Client: The target is a DUF4440 domain-containing protein from Bacteroidota, with this sequence: MKKLKLALLFISIIGCKQDPNTNKDATDILDKNENAILAINMNYVAGWKNMNEEQIMSLFEDNARIQPNSLKPIEGKENIRSFWFPKDSSITIINTFKTELLNLDIKDSLAITTHTTLLDWTYKKDTIQFGMIQNGINTTIYRKQEDSSWKIWRKMWTDIYSKRK
The starting binder, which serves as the first reference, is this: SEEEMVRKIRELIEYLREQGQIDDDVRRELLDLLDRKEYGEVLDILMEKVSPDFMKSLFGYGGAANPDNIEVLEFLQREAKAEQ

Computed backbone of the complex, before any changes:
């Protein structure tokens, strides 16, 4: 009885190590990765609402690609930077930027999110002023970096509708 | 000159068709409106039919703005305002 109890205790401890510790460690790692992806999306939205170029661009890896609705892909972080933040007198005002997470999938070193987006912006340059409302679906693909951080590798969106305001 | 602006607007319309931003029906409608100097309607159709991201790109993105695009949009916006 006492020897069987001790043997069962060792087997149970080994089985519990296999079950609870292994499951907890895997769950903790998944939770950290999910939180990192969610944080990237939060920082992306916050960066745009504050027009913080470096906050936005820091989320992208050097060889990222975006594909805006109806455009050819824009390859490379610095080309993306030039696309979004021209060195001229223009001003972009973000009036509304709302997102809703539809899906978050993580497999190994890749993650994919889809979001709905509602974006209301006004553009000004010299005498030109116009504003647009865009409602669309964004797909973002993230890669885990060598330092275990996550960066945007691919981002594309389609507009469900857009209109001049 | 207005004649110079009309030529530049025509070039922009052809460029937008080439880039797939507008189809041939929209292209023909724009060119007809331009021939009639209906600049407010030209601007309205451009803003309705061209992707907002593409419209913004015409102002200087990828480091290779065509300054004619800026002039054209300034002209169209002024003429549209004057027609009100």
């Amino acid at each position: 009885m006492k020897k069987l109890k001790l043997a069962l205790l060792f087997i149970s401890i080994i089985g519990c190590k296999q079950d609870p510790n292994t499951n907890k460690d895997a769950t903790d790692i998944l939770d950290k990765n999910e939180n990192a992806i969610l944080a990237i999306n939060m920082n992306y939205v916050a960066g745009w609402k504050n027009m913080n170029e470096e906050q936005i661009m820091s989320l992208f890896e050097d060889n990222a690609r975006i594909q805006p609705n109806s455009l050819k892909p824009i390859e490379g972080k610095e080309n993306i930077r030039s696309f979004w933040f021209p060195k001229d007198s223009s001003i972009t005002i973000i009036n509304t930027f709302k997102t809703e997470l539809l899906n978050l999938d993580i497999k190994d070193s890749l993650a994919i999110t889809t979001h709905t987006t509602l974006l209301d912006w006004t553009y000004k340059k010299d005498t030109i002023q116009f504003g647009m409302i865009q409602n669309g679906i964004n797909t973002t693909i993230y890669r885990k970096q060598e330092d275990s951080s996550w960066k945007i590798w691919r981002k594309m969106w389609t507009d469900i509708y857009s209109k001049r305001k | 000159s207005e004649e110079e602006m009309v030529r530049k607007i025509r070039e922009l319309i052809e460029y937008l068709r080439e880039q797939g931003q507008i189809d041939d029906d929209v292209r023909r409608e724009l060119l007809d409106l331009l021939d009639r100097k209906e600049y407010g309607e030209v601007l309205d159709i451009l803003m309705e039919k061209v992707s907002p991201d593409f419209m913004k790109s015409l102002f200087g993105y990828g480091g290779a703005a065509n300054p004619d695009n800026i002039e054209v949009l300034e002209f169209l916006q002024r003429e549209a305002k004057a027609e009100q």

Consultant: Every structure and every binding outcome we discuss is computed by a model, and none has been measured.

Client: Would Y15→F be a step backward for this binder?

Consultant: Yes, binding is predicted to worsen, so the reference keeps Y15. This residue sits in the binder's first helix and has no steady contact with the target. The swap removes only a hydroxyl group, yet the model no longer settles on a pose it trusts. The contacts don't explain why; the cause may lie within the binder itself.

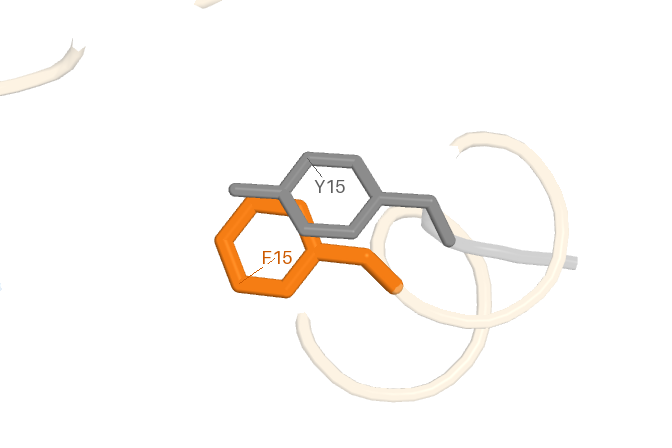
Y15→F in close-up, old side chain gray and new one orange; none of the target's residues, which are blue in these views, is close enough to be drawn. These views use one predicted model apiece and draw its polar contacts as dashes; the text goes by what most predictions agree on, which may be fewer bonds.

Client: How does the pair L43→A and D53→S alter the way the binder recognises the target?

Consultant: Predicted recognition worsens by a large margin, and neither swap is kept. L43, in the third helix, only grazes the target's R164. D53, in the fourth helix, does much more: it hydrogen-bonds to the target's Q134 and W157 and packs against P68 and W157, although it also lies near the like-charged D159. The variant yields no dependable pose, so its new contacts can't be read. With two swaps made together, this result alone can't say which one matters.

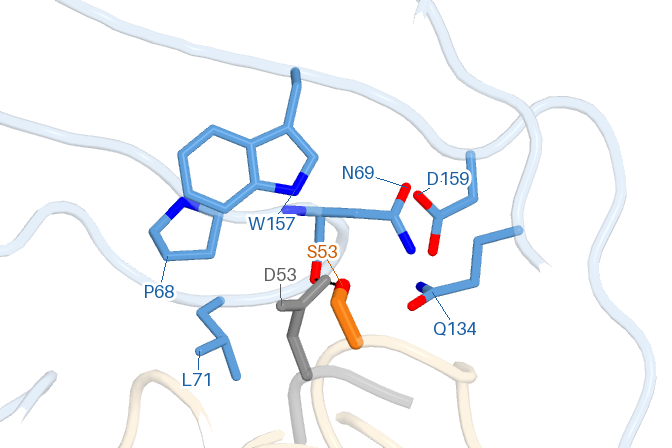
D53→S in close-up, with the target's P68, N69, L71, Q134, W157 and D159.

Client: Were the binder to carry Q19→R and G62→A, how would it fare against the target relative to the reference?

Consultant: Likely worse than the reference, which therefore stands. Q19, in the first helix, has only slight contact with the target's K72, and G62, in the loop before the last helix, has no lasting contact. An arginine at 19 would bring positive charge towards a lysine, which may be unfavourable. That is only a possibility, since the alanine came along too and the modelled pose is unreliable.

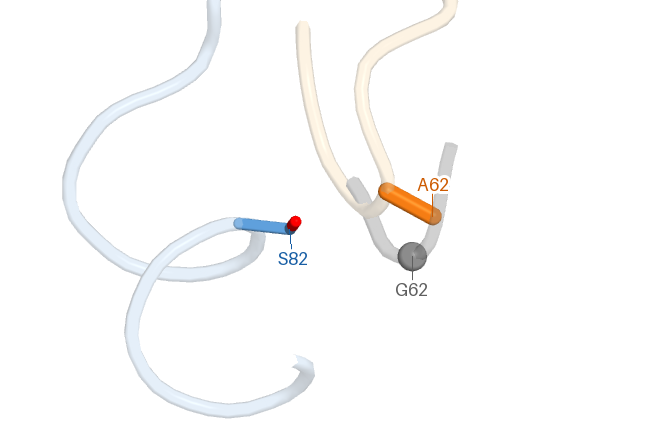
G62→A in close-up, with the target's S82.

Client: Does the combination K56→W and Y61→G improve the affinity of this binder for the target?

Consultant: Yes, predicted affinity improves greatly, and both swaps carry forward into the new reference. In the fourth helix, K56 hydrogen-bonds to the target's T92 and packs on W121 and Y123. W56 keeps those two aromatic neighbours and adds F83, W84 and P86, plus a hydrogen bond to the backbone of F83. In the loop, Y61 packs on the target's F83, whereas G61 makes only light contact with F83 and P86. A large aromatic side chain probably suits this aromatic-rich pocket better than a charged lysine, and the small glycine may leave it room. The swaps were made together, though, so their shares of the gain are unknown.

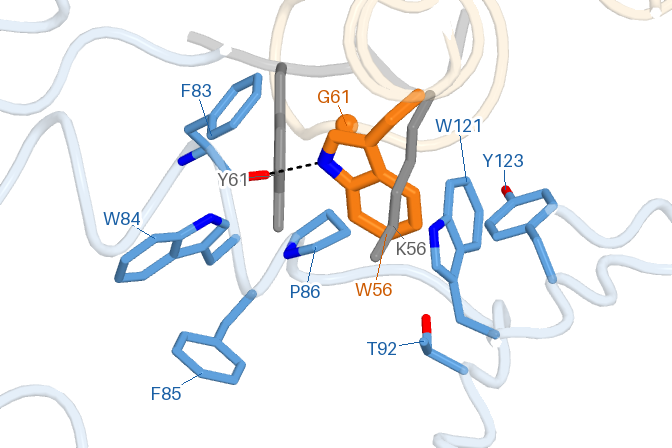
K56→W and Y61→G in close-up, with the target's F83, W84, F85, P86, T92, W121 and Y123.

Client: True or false: F54→P makes the binder a weaker binder of the target.

Consultant: True, it is predicted to become much weaker, and F54 stays. This phenylalanine, in the fourth helix, packs on the target's L71. With proline there, the model finds no pose worth trusting. Proline lacks the aromatic ring and often disturbs helices, so either the lost packing or a disturbed helix could be responsible.

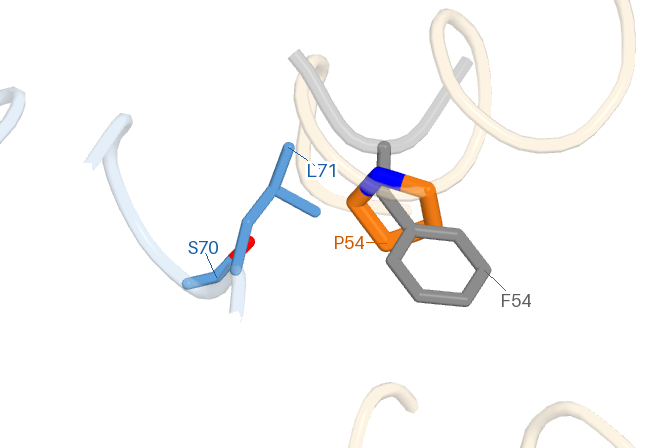
F54→P in close-up, the variant laid onto the earlier design's pose, with the target's S70 and L71.

Client: Which direction does the affinity for the target move with F59→L?

Consultant: Nowhere, by the prediction; it stays about level, and the reference keeps F59. This residue is also in the fourth helix, where the phenylalanine packs on the target's F130. L59 packs on F130 and Y123, while elsewhere the binder's D53 loses contact with the target's L71 and M55 loses M132. Leucine is still greasy enough to rest against these residues, which probably explains why so little changes.

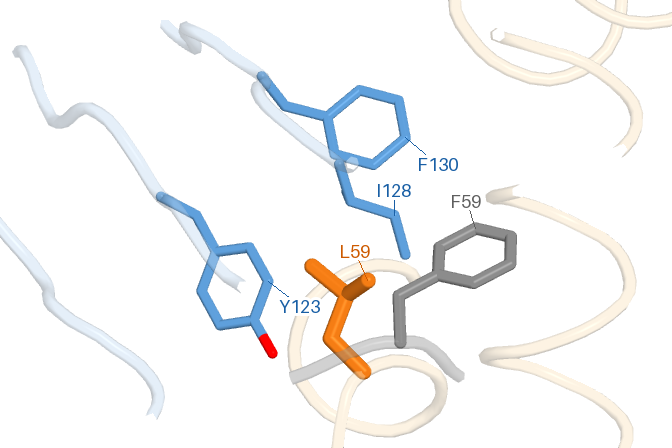
F59→L in close-up, with the target's Y123, I128 and F130.

Client: Would M5→V be a step backward for this binder?

Consultant: No, a step forward: predicted binding is better, and V5 joins the reference. Position 5 is in the first helix, and neither the methionine nor the valine has a steady contact with the target. Nothing at the interface accounts for the gain. An effect on the binder's own fold is conceivable, but the contacts can't show it.

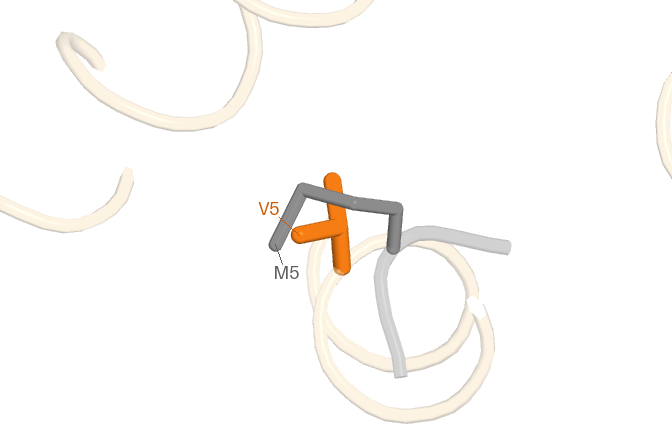
M5→V in close-up, with no target residue close enough to be drawn.

Client: How does F59→D alter the way the binder recognises the target?

Consultant: Predicted recognition worsens sharply, so F59 remains. In the present reference it packs on the target's Y123, I128 and F130. With aspartate in its place, the model offers no pose it can stand behind. A small, charged side chain is probably a poor match for that largely hydrophobic patch. Leucine, which is uncharged and greasy, left the prediction level at this same position.

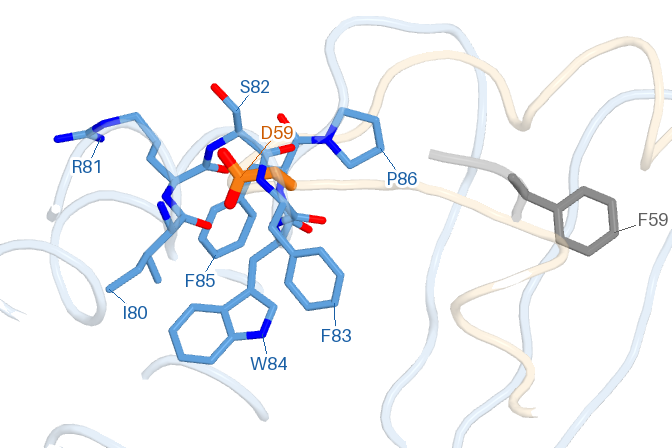
F59→D in close-up, the variant laid onto the earlier design's pose, with the target's I80, R81, S82, F83, W84, F85 and P86.

Client: Were the binder to carry D53→S on its own, how would it fare against the target relative to the reference?

Consultant: Likely far worse than the reference, which keeps D53. The aspartate hydrogen-bonds to the target's Q134 and W157 and packs on P68, L71 and W157. S53 retains only the packing on L71. It also escapes the like charge of the target's D159, but that relief evidently doesn't make up for the losses. Serine is shorter and uncharged, and probably can't replace what aspartate does here. This also shows that D53→S is damaging without L43→A, though the effect of L43→A remains unknown.

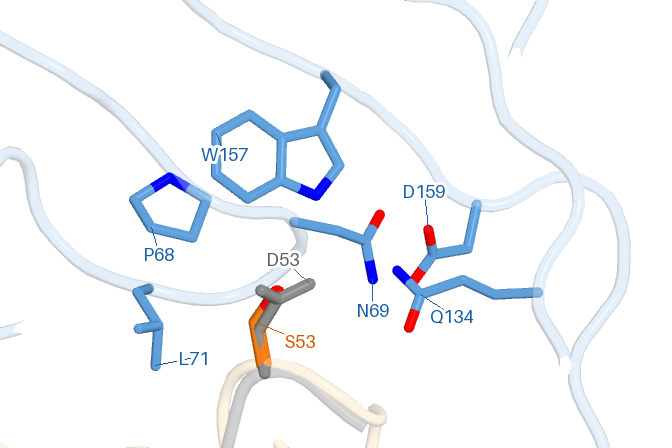
D53→S in close-up, with the target's P68, N69, L71, Q134, W157 and D159.

Client: Does M55→S improve the affinity of this binder for the target?

Consultant: No, predicted affinity drops a long way, and M55 stays. In the fourth helix, the methionine packs on the target's F130 and M132. S55 has only marginal contact with F130, and the whole binding pose shifts. A small polar side chain probably gives up too much hydrophobic packing here.

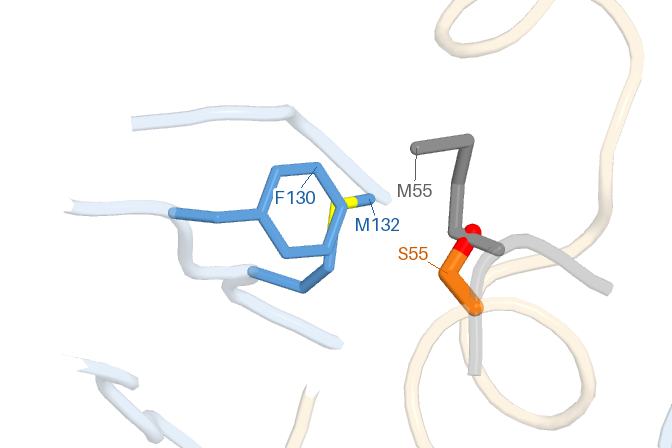
M55→S in close-up, with the target's F130 and M132.

Client: True or false: G62→P makes the binder a weaker binder of the target.

Consultant: True, it is predicted to become much weaker, and the reference holds on to G62. The loop glycine touches the target's S82 and F83 lightly, while P62 has no steady contact. The larger changes are elsewhere. The binder's Q21 and S51 lose their hydrogen bonds to the target's S70, D53 loses L71, and W56 now packs on the target's W48 and M51. Proline is far more rigid than glycine, so the loop may no longer take the shape the reference pose needs.

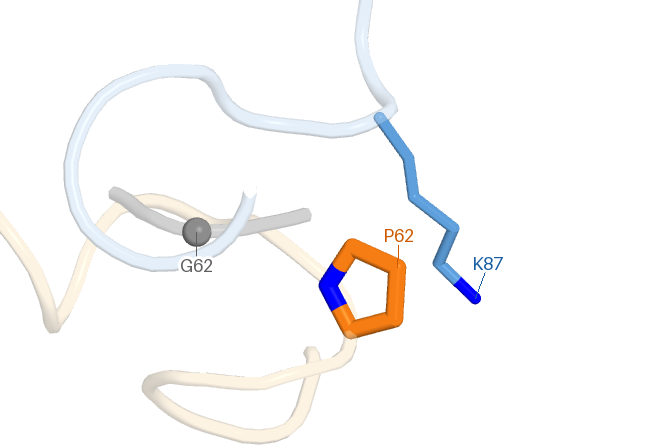
G62→P in close-up, the old binder laid onto the new pose, with the target's K87.

Client: Which direction does the affinity for the target move with L73→M?

Consultant: Upward, by the prediction, and M73 enters the reference. Position 73 is in the last helix, and both side chains pack on the target's I128 and F130. New contacts appear nearby: the binder's G63 pairs backbone to backbone with the target's K87, A64 packs on D88, and I70 packs on K125. Methionine keeps the hydrophobic character this spot appears to need. Why the neighbouring contacts improve isn't clear from the model.

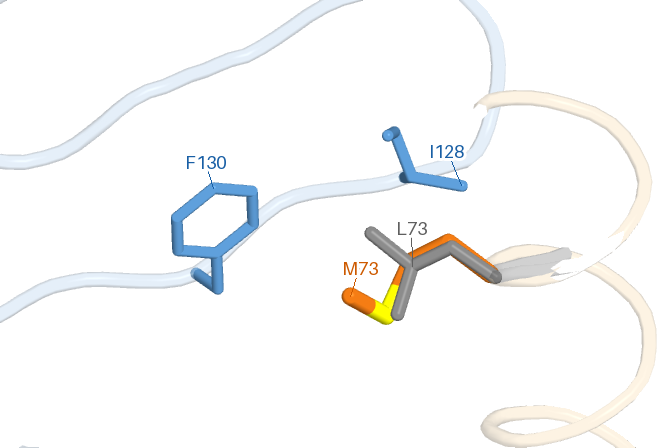
L73→M in close-up, with the target's I128 and F130.

Client: Would Q77→F be a step backward for this binder?

Consultant: Yes, binding is predicted to worsen severely, so Q77 stays. From the last helix, the glutamine's side chain hydrogen-bonds to the backbone of the target's Q129. F77 gives that up and packs on I128 and F130 instead. The binder's loop also loses its contacts with the target's K87 and D88, made by G63, A64 and A65. The extra greasy packing probably can't pay for the lost polar contacts.

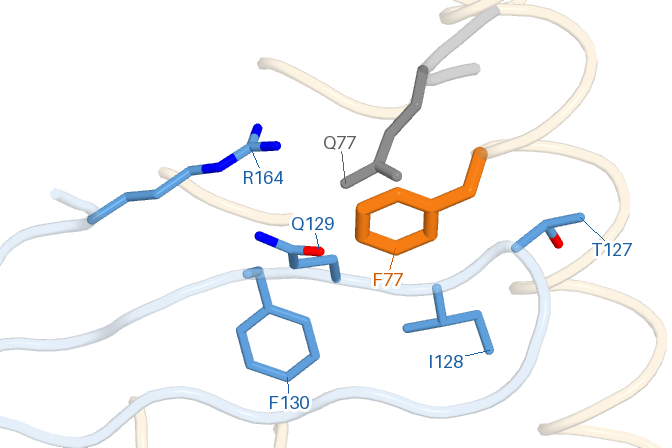
Q77→F in close-up, with the target's T127, I128, Q129, F130 and R164.

Client: How does the pair M55→W and G61→Y alter the way the binder recognises the target?

Consultant: Predicted recognition worsens by a large margin, and neither swap is adopted. W55 still packs on the target's F130, as M55 does. Y61 packs on the target's P86, where G61 only brushes S82 and F83. Meanwhile the binder's W56 moves onto the target's W48 and I94, D53 loses L71, and Q21 and S51 lose their hydrogen bonds to S70. Added bulk may be forcing the binder out of place, but the pair doesn't reveal which swap is to blame.

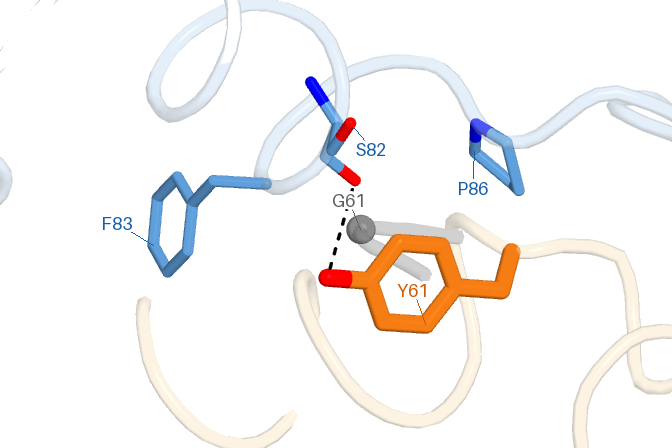
G61→Y in close-up, the old binder laid onto the new pose, with the target's S82, F83 and P86.

Client: Were the binder to carry D53→T, how would it fare against the target relative to the reference?

Consultant: Likely far worse than the reference, so D53 stays once more. The aspartate's hydrogen bonds to the target's Q134 and W157 are at stake again, and the threonine variant gives no pose firm enough to interpret. Like serine, threonine has a hydroxyl but no negative charge. Both results suggest that a hydroxyl is no substitute for the aspartate's acid group.

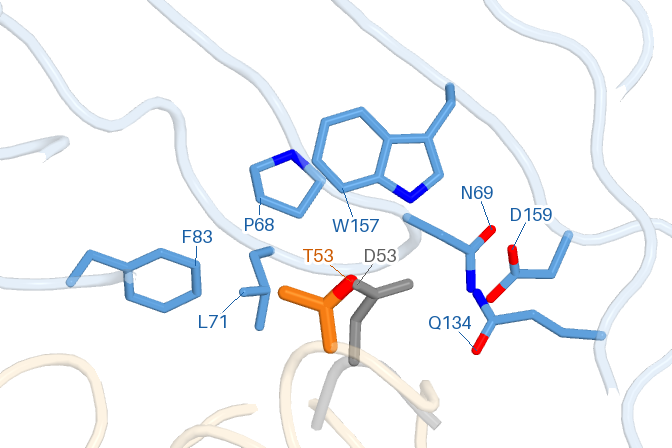
D53→T in close-up, with the target's P68, N69, L71, F83, Q134, W157 and D159.

Client: Does the pair F54→P and F59→M improve the affinity of this binder for the target?

Consultant: No, predicted affinity drops heavily, and both phenylalanines stay. F54 packs on the target's L71, and F59 on Y123, I128 and F130; the variant has no reliable pose to compare. F54→P was already very damaging alone, so it may account for the drop here too. Whether methionine would be tolerated at 59 remains open.

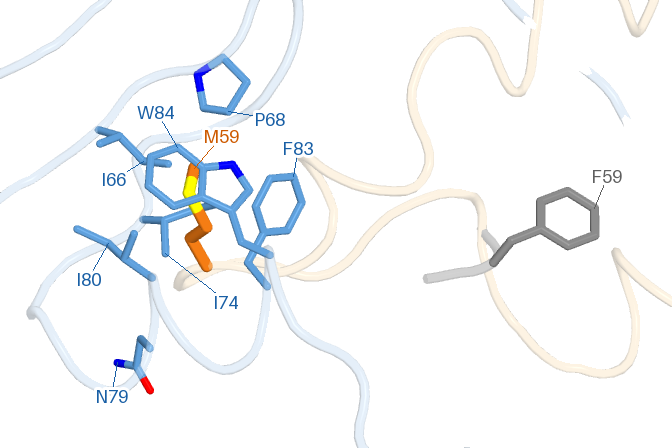
F59→M in close-up, the variant laid onto the earlier design's pose, with the target's I66, P68, I74, N79, I80, F83 and W84.

Client: Which design is the overall best, and how does it differ from the start?

Consultant: It is the reference as it has stood since L73→M, carrying M5→V, K56→W, Y61→G and L73→M. It is predicted to bind far better than the starting design, and its sequence is this: SEEEVVRKIRELIEYLREQGQIDDDVRRELLDLLDRKEYGEVLDILMEKVSPDFMWSLFGGGGAANPDNIEVMEFLQREAKAEQ

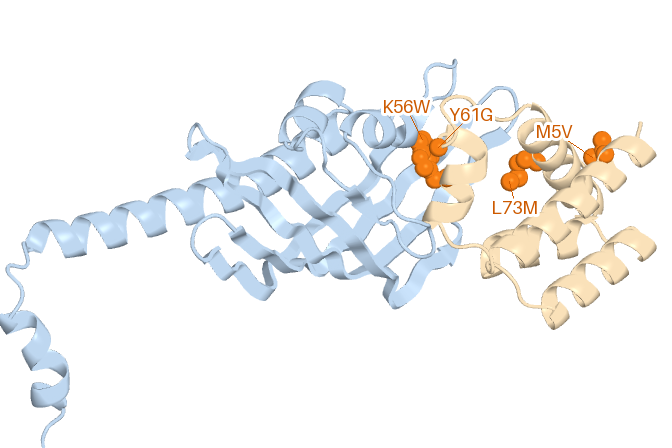
The whole final complex, target pale blue and binder pale orange, with the side chains that differ from the start as orange spheres.

Client: What, then, does this target want from a binder?

Consultant: The predictions favor a fourth helix that carries most of the interface. Position 53 wants aspartate, for the target's Q134 and W157; serine and threonine both fail. Position 54 favors phenylalanine against L71, and proline should be avoided. Position 55 favors methionine over serine against F130, while tryptophan there is unresolved. Position 56 appears to suit tryptophan, among the target's F83, W84, P86, W121 and Y123, though that gain came together with glycine at 61. Position 59 needs a hydrophobic side chain for Y123, I128 and F130: phenylalanine and leucine are level, and aspartate fails.

In the last helix, position 73 favors methionine slightly differently from the rest: leucine makes the same direct contacts, yet ranks lower. Position 77 wants a polar glutamine for the backbone of Q129, not a greasy phenylalanine. In the loop, keep glycine at 62 and avoid proline; glycine at 61 looks sensible, but was never tested alone.

Other contacts, such as the binder's D44 with the target's R164, look useful but weren't varied. Finally, positions 5 and 15 show that residues away from the interface can shift the prediction too, for reasons the contacts don't reveal.